Engineer: The target is a TonB C-terminal domain-containing protein.

Target sequence: MRRLVLSAAFAATAGIAAATPEDRDAQPINPPVPSYPIEAAMMNMPGACFVRFDVDVEGLPVNITATCTDAIFCSESKRAISRVFFAPKIVDGEPVMRTDVVYPLEYQLQVWDPELQRNVPKATRADAEQLPCEPVAVS

Starting minibinder sequence: MSEDDYIIIEYPFNLEYFSSDLDEIIDLVIEQFLEDFAGDGGFEIVEVSVEVEDNFLHMRIKLKPKEQ

Predicted starting complex, target first:
Amino acid sequence: MRRLVLSAAFAATAGIAAATPEDRDAQPINPPVPSYPIEAAMMNMPGACFVRFDVDVEGLPVNITATCTDAIFCSESKRAISRVFFAPKIVDGEPVMRTDVVYPLEYQLQVWDPELQRNVPKATRADAEQLPCEPVAVS
Amino acid sequence: MSEDDYIIIEYPFNLEYFSSDLDEIIDLVIEQFLEDFAGDGGFEIVEVSVEVEDNFLHMRIKLKPKEQ
């Protein structure tokens, strides 16, 4: 006997799907755009960072830390992330904190190659070591 | 001034991170860069170009020192 008593199951599903926003992870509204540190650019120094942060219920990055291939990129990488707005994470129709976001930032150049007679890209090696952006003790 | 005075910086943006369409992302990255650069003296922008390859937007900025 196929009673098709869908009302109870459908009502719960329809009520949830129709009444509230779907669950979602935090989503960036704008990309982080760092300023290239001028001293690094003048030395043709590429760089890369991983910026780690949480996104609060208002969609703002908080608890921002970073690792970078060179300390010169640290301040700017964290600043660039601090200016990103997110749509907050939603769980059961409510904004909640999203923890442990990792965002890669890369600083690249084009440099003149006299042998090829053209500009060629210069970027950090994929296996380059990154160090914490914490100040080190002065010696 | 010589041609070796130019600096060409480049930023990749992973398009998979964003739900906006491509034209909107392009406008956002250029606008944000120009807003920040206006406060960064000593250089002027000679050229801005964008190129999409795979799922990345590459913004390339050609800079030269100001003559003043």

Analyst: All structures and binding effects here are computed predictions, not laboratory measurements.

Engineer: The first variant carries the binder substitutions I8T, P12N and D36S. I8 pairs backbones with target Q110, P12 rests against target E106 and Q108, and D36 forms salt bridges with target R79 and R83.

Analyst: It badly underperforms the starting design in silico. T8 keeps the pairing, but N12 only grazes the target and the salt bridges vanish. Either loss could matter. The starting design remains the parent, our best so far.

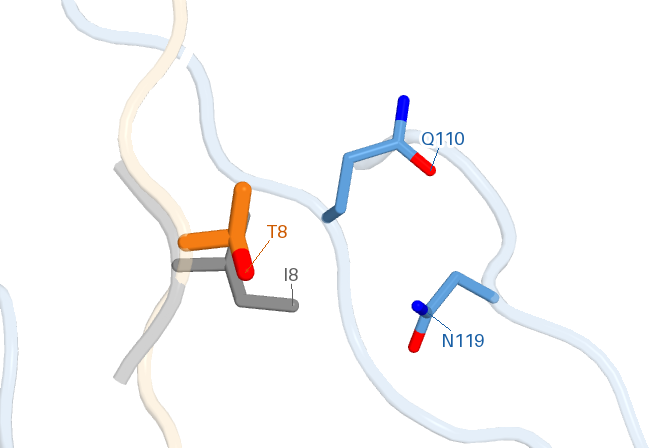
I8T near target Q110 and N119, with the old side chain gray, the new one orange and target residues blue. Each close-up shows one of several predicted models, with close polar atoms joined by dashes; only those that persist from model to model count as bonds in the text.

Engineer: What about E10N, F13Y and F18E? E10 hydrogen-bonds to target Q108 and Q110, F13 touches target P31 and V33, and F18 covers target P28 and P31.

Analyst: They are predicted to impair binding severely. No reliable pose emerges, so the cause is unclear, though a charge may suit those nonpolar prolines poorly.

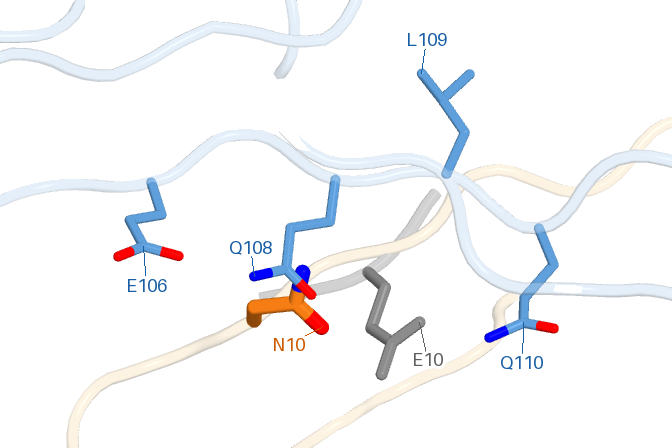
E10N, laid onto the parent's pose, near target Q108 and Q110.

Engineer: And I7Q, F18K and V29P? Besides F18's proline contacts, I7 meets target A41 and M42, and V29 meets target P31 and V33.

Analyst: This variant greatly underperforms in silico and cannot be placed with confidence. Polar side chains may spoil hydrophobic contacts, or proline may disrupt the binder's helix.

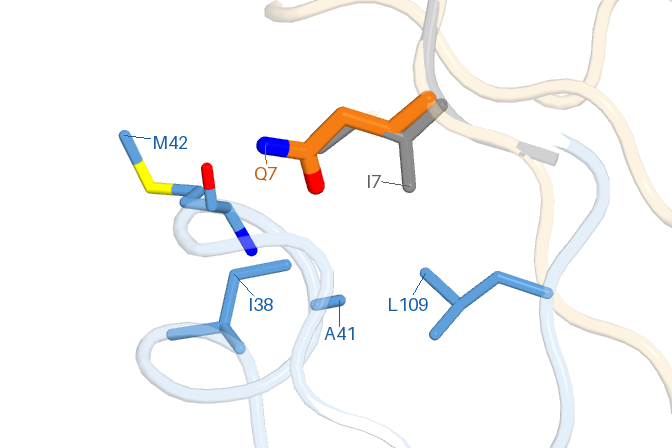
I7Q, laid onto the parent's pose, near target A41 and M42.

Engineer: Next are I9M, Y11V and F18L. I9 touches target Y36, while Y11 lies against target P34 and Y36, hydrogen-bonding to their backbone.

Analyst: The combination is predicted to impair binding sharply, and its pose is uncertain. Losing two aromatic rings is a plausible cause.

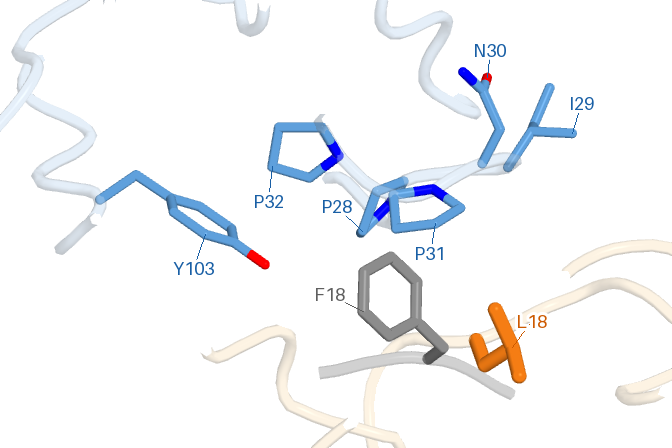
F18L beside target P28, P31 and Y103.

Engineer: How does Q32E fare alone? Q32, on the binder's helix, touches target V33.

Analyst: It underperforms in silico. E32 gains salt bridges with target R79 and R83 but sits near target E76, and binder P12 loses its packing. Repulsion and lost strand contacts may outweigh the new bridges.

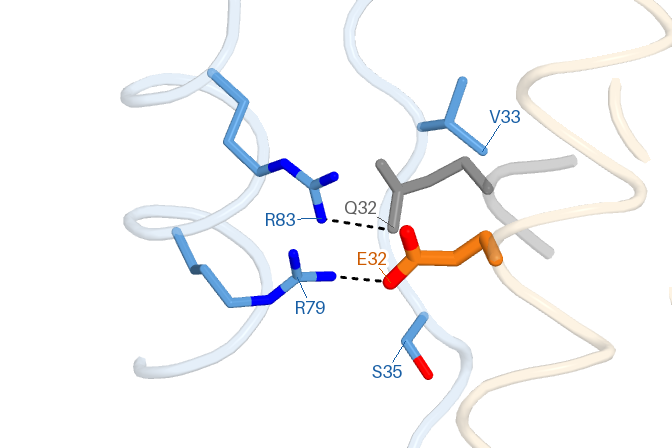
Q32E near target V33, R79 and R83, with the parent laid onto the new pose.

Engineer: What of F13M, in the first strand, where the ring meets target P31 and V33?

Analyst: It is predicted to impair binding greatly. Methionine only brushes target P31, P32 and V33, suggesting that a flexible chain cannot replace the broad ring.

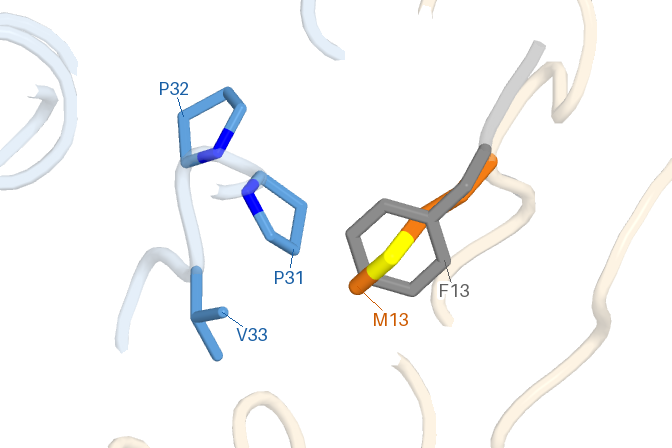
F13M beside target P31, P32 and V33.

Engineer: Take E10S, Y11V and F43L together. E10 pairs backbones with target Q108, Y11 meets target P34 and Y36, and F43 covers target I38 and M42.

Analyst: The variant underperforms in silico. The binder shifts, S10 pairs with target E106 instead, and L43 loses target I38. Smaller side chains may let the strand slip out of register.

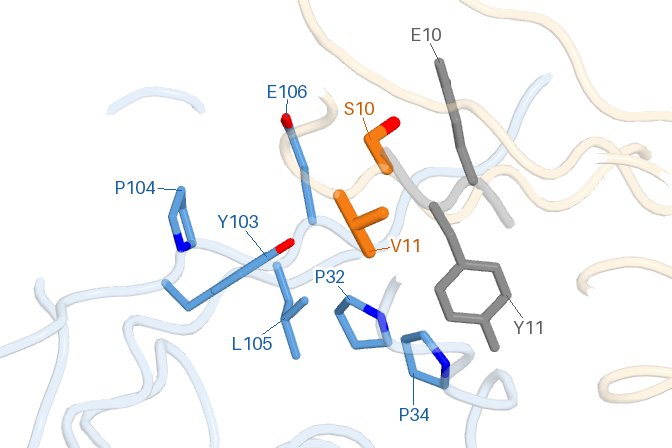
Y11V and E10S near target P34, L105 and E106, with the parent laid onto the new pose.

Engineer: And R60Y? R60, on the third strand, just grazes target Q110.

Analyst: That substitution is predicted to impair binding. Tyrosine makes fuller contact with target Q110, so the contacts don't explain the result.

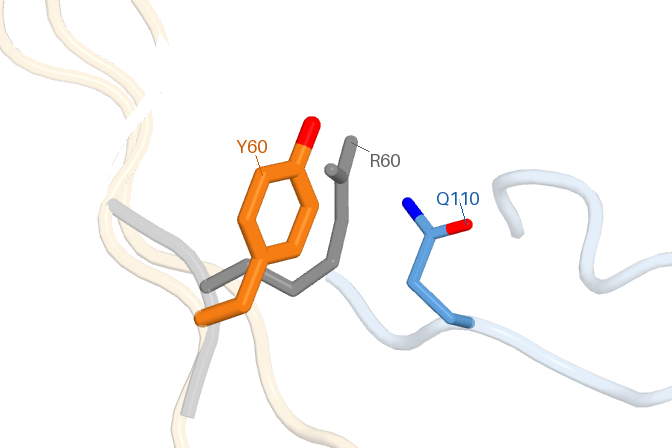
R60Y beside target Q110.

Engineer: What happens with V29W, where valine faces target P31 and V33?

Analyst: It underperforms the parent in silico. Tryptophan keeps both contacts, but binder F13 trades target V33 for P32, perhaps crowded by its larger neighbor.

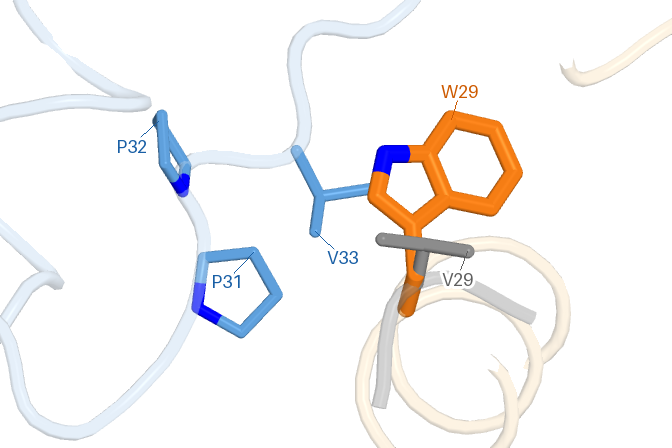
V29W beside target P31, P32 and V33.

Engineer: Consider I8F, L28V and V29F. I8 lies along target Q110, L28 against target N30 and P31, and V29 against target P31 and V33.

Analyst: Together they are predicted to impair binding severely. Without a dependable pose, poor fit of the reshaped helix face is only a guess.

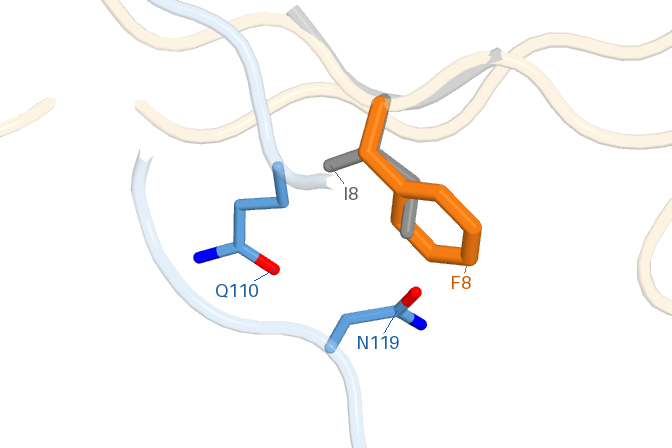
I8F near target Q110 and N119.

Engineer: How about E10N, Y11H and F18K? The old residues contact the target's strand at Q108 and its proline-rich loop.

Analyst: In silico, this underperforms by a wide margin and has no trustworthy placement. The more polar replacements for Y11 and F18 may suit that loop poorly.

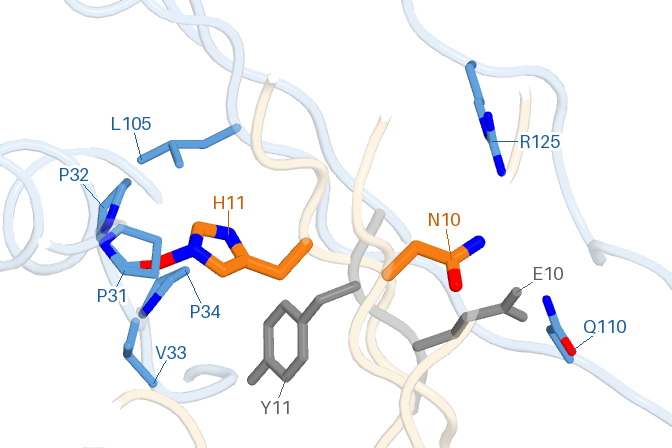
Y11H and E10N with target P31, P34, L105 and Q110.

Engineer: And F18L by itself, replacing the ring on target P28 and P31?

Analyst: It is predicted to impair binding sharply. Leucine keeps only target P31, the pose shifts, and binder Y17 loses target Y103. The ring probably anchors this binder loop.

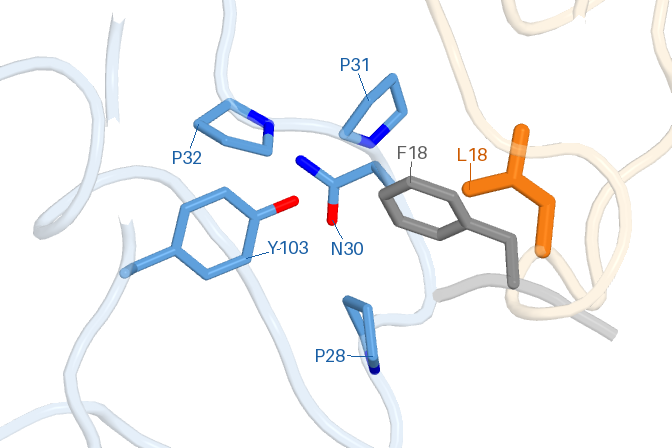
F18L near target P28, P31 and Y103.

Engineer: Next come D4S, Y11F and R60Y. D4 has no lasting target contact, Y11 hydrogen-bonds to the backbone of target P34 and Y36, and R60 skims target Q110.

Analyst: This variant outperforms in silico and becomes the parent, with all three substitutions. F11 gives up the hydrogen bonds but nestles against target P34, Y36 and Y107. Y60 meets target Q110, and S4 stays free. Since R60Y alone underperformed, a better nonpolar fit at position 11 is plausible, but neither Y11F nor D4S is isolated.

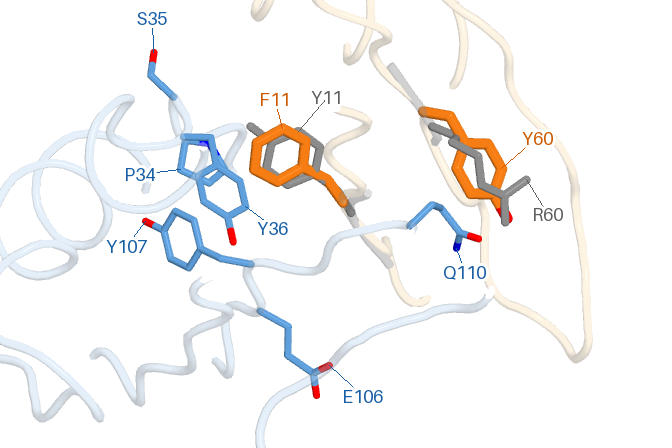
Y11F and R60Y with target P34, Y36, Y107 and Q110.

Engineer: On that parent, what does E10V do? E10 pairs backbones with target Q108 and also hydrogen-bonds to target Q110.

Analyst: It is predicted to improve binding and joins the parent. V10 loses the bond to target Q110, keeps the pairing and adds contact with target L109, while binder Q32 reaches target R83. Valine's preference for strands and its nonpolar surface probably help.

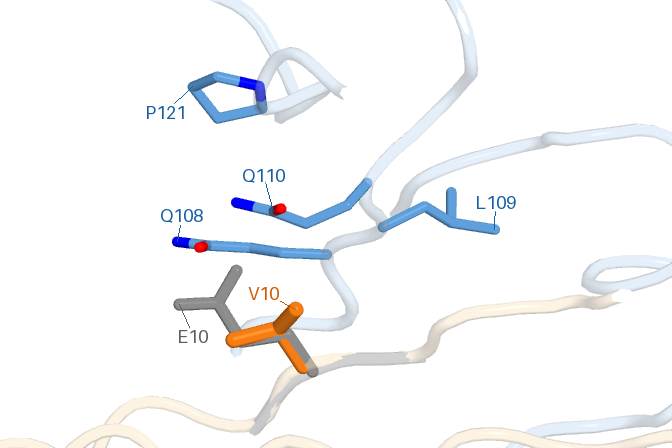
E10V beside target Q108, L109 and Q110.

Engineer: What about I8S, P12K and D36Y? I8 meets target Q110, P12 touches target E106 and Q108, and D36 bridges to target R79 and R83.

Analyst: They heavily underperform in silico. S8 keeps its pairing, K12 has no stable contact, and the new tyrosine rests on target S35 without salt bridges. As in the first variant, losses at positions 12 and 36 are likely causes but cannot be separated.

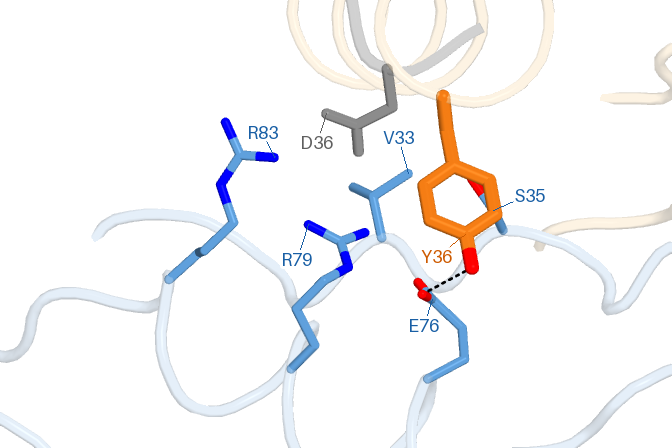
D36Y near target S35, R79 and R83.

Engineer: And I9V, V10L and S19T? I9 touches target Y36, V10 meets target Q108 and L109, and S19 brushes target Q27.

Analyst: These are predicted to impair binding greatly. L10 loses target L109, binder I7 loses target M42, and binder P12 loses target Q108. The strand's fit seems sensitive even to conservative changes.

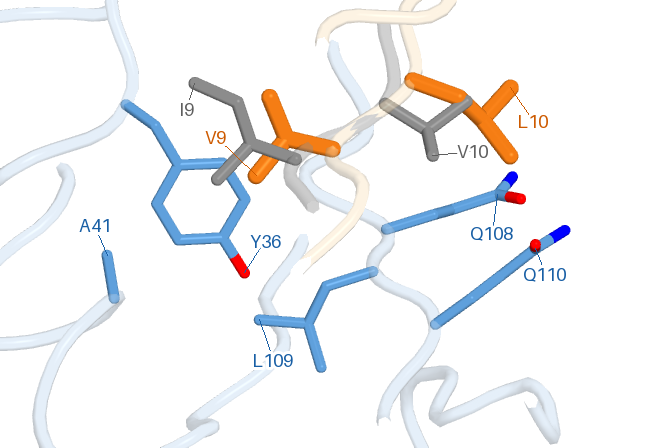
V10L and I9V near target Y36, Q108 and L109.

Engineer: Which design is best overall?

Analyst: The one carrying D4S, E10V, Y11F and R60Y. It far outperforms the start in silico, with a confidently predicted interface.

Final sequence: MSESDYIIIVFPFNLEYFSSDLDEIIDLVIEQFLEDFAGDGGFEIVEVSVEVEDNFLHMYIKLKPKEQ

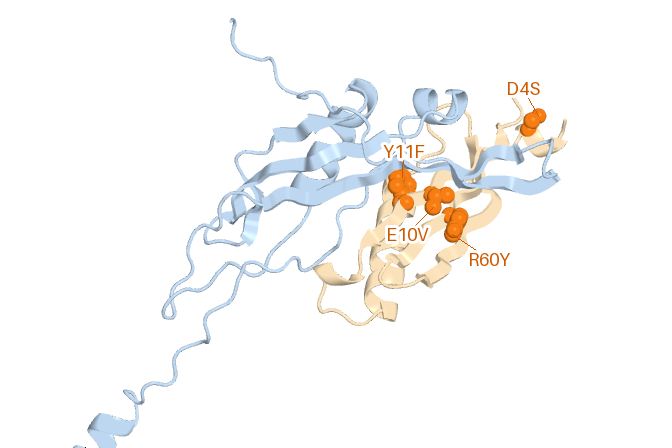
The final complex, with the target pale blue, the binder pale orange and side chains that differ from the start as orange spheres.

Engineer: What does this target want from a binder?

Analyst: The predictions favor a strand whose positions 8 and 10 pair backbones with target Q110 and Q108, with valine preferred over glutamate at 10. They also favor aromatic rings along the target's proline-rich loop. The evidence is clearest for binder F13 and F18, while F11 is supported only in combination.

Around that core, the favored design keeps binder I7, I9 and F43 against the target's hydrophobic Y36, I38, A41 and M42, and binder Y17 on target Y103 and P104. It retains P12 in its strand, L28 and a compact V29 on its helix, and an acidic D36 facing target R79 and R83, though of these only V29 is varied alone.

The predictions argue against trading the rings at 13 and 18 for flexible chains, placing tryptophan at 29, adding an acid at 32, or combining substitutions that shift the strand's register.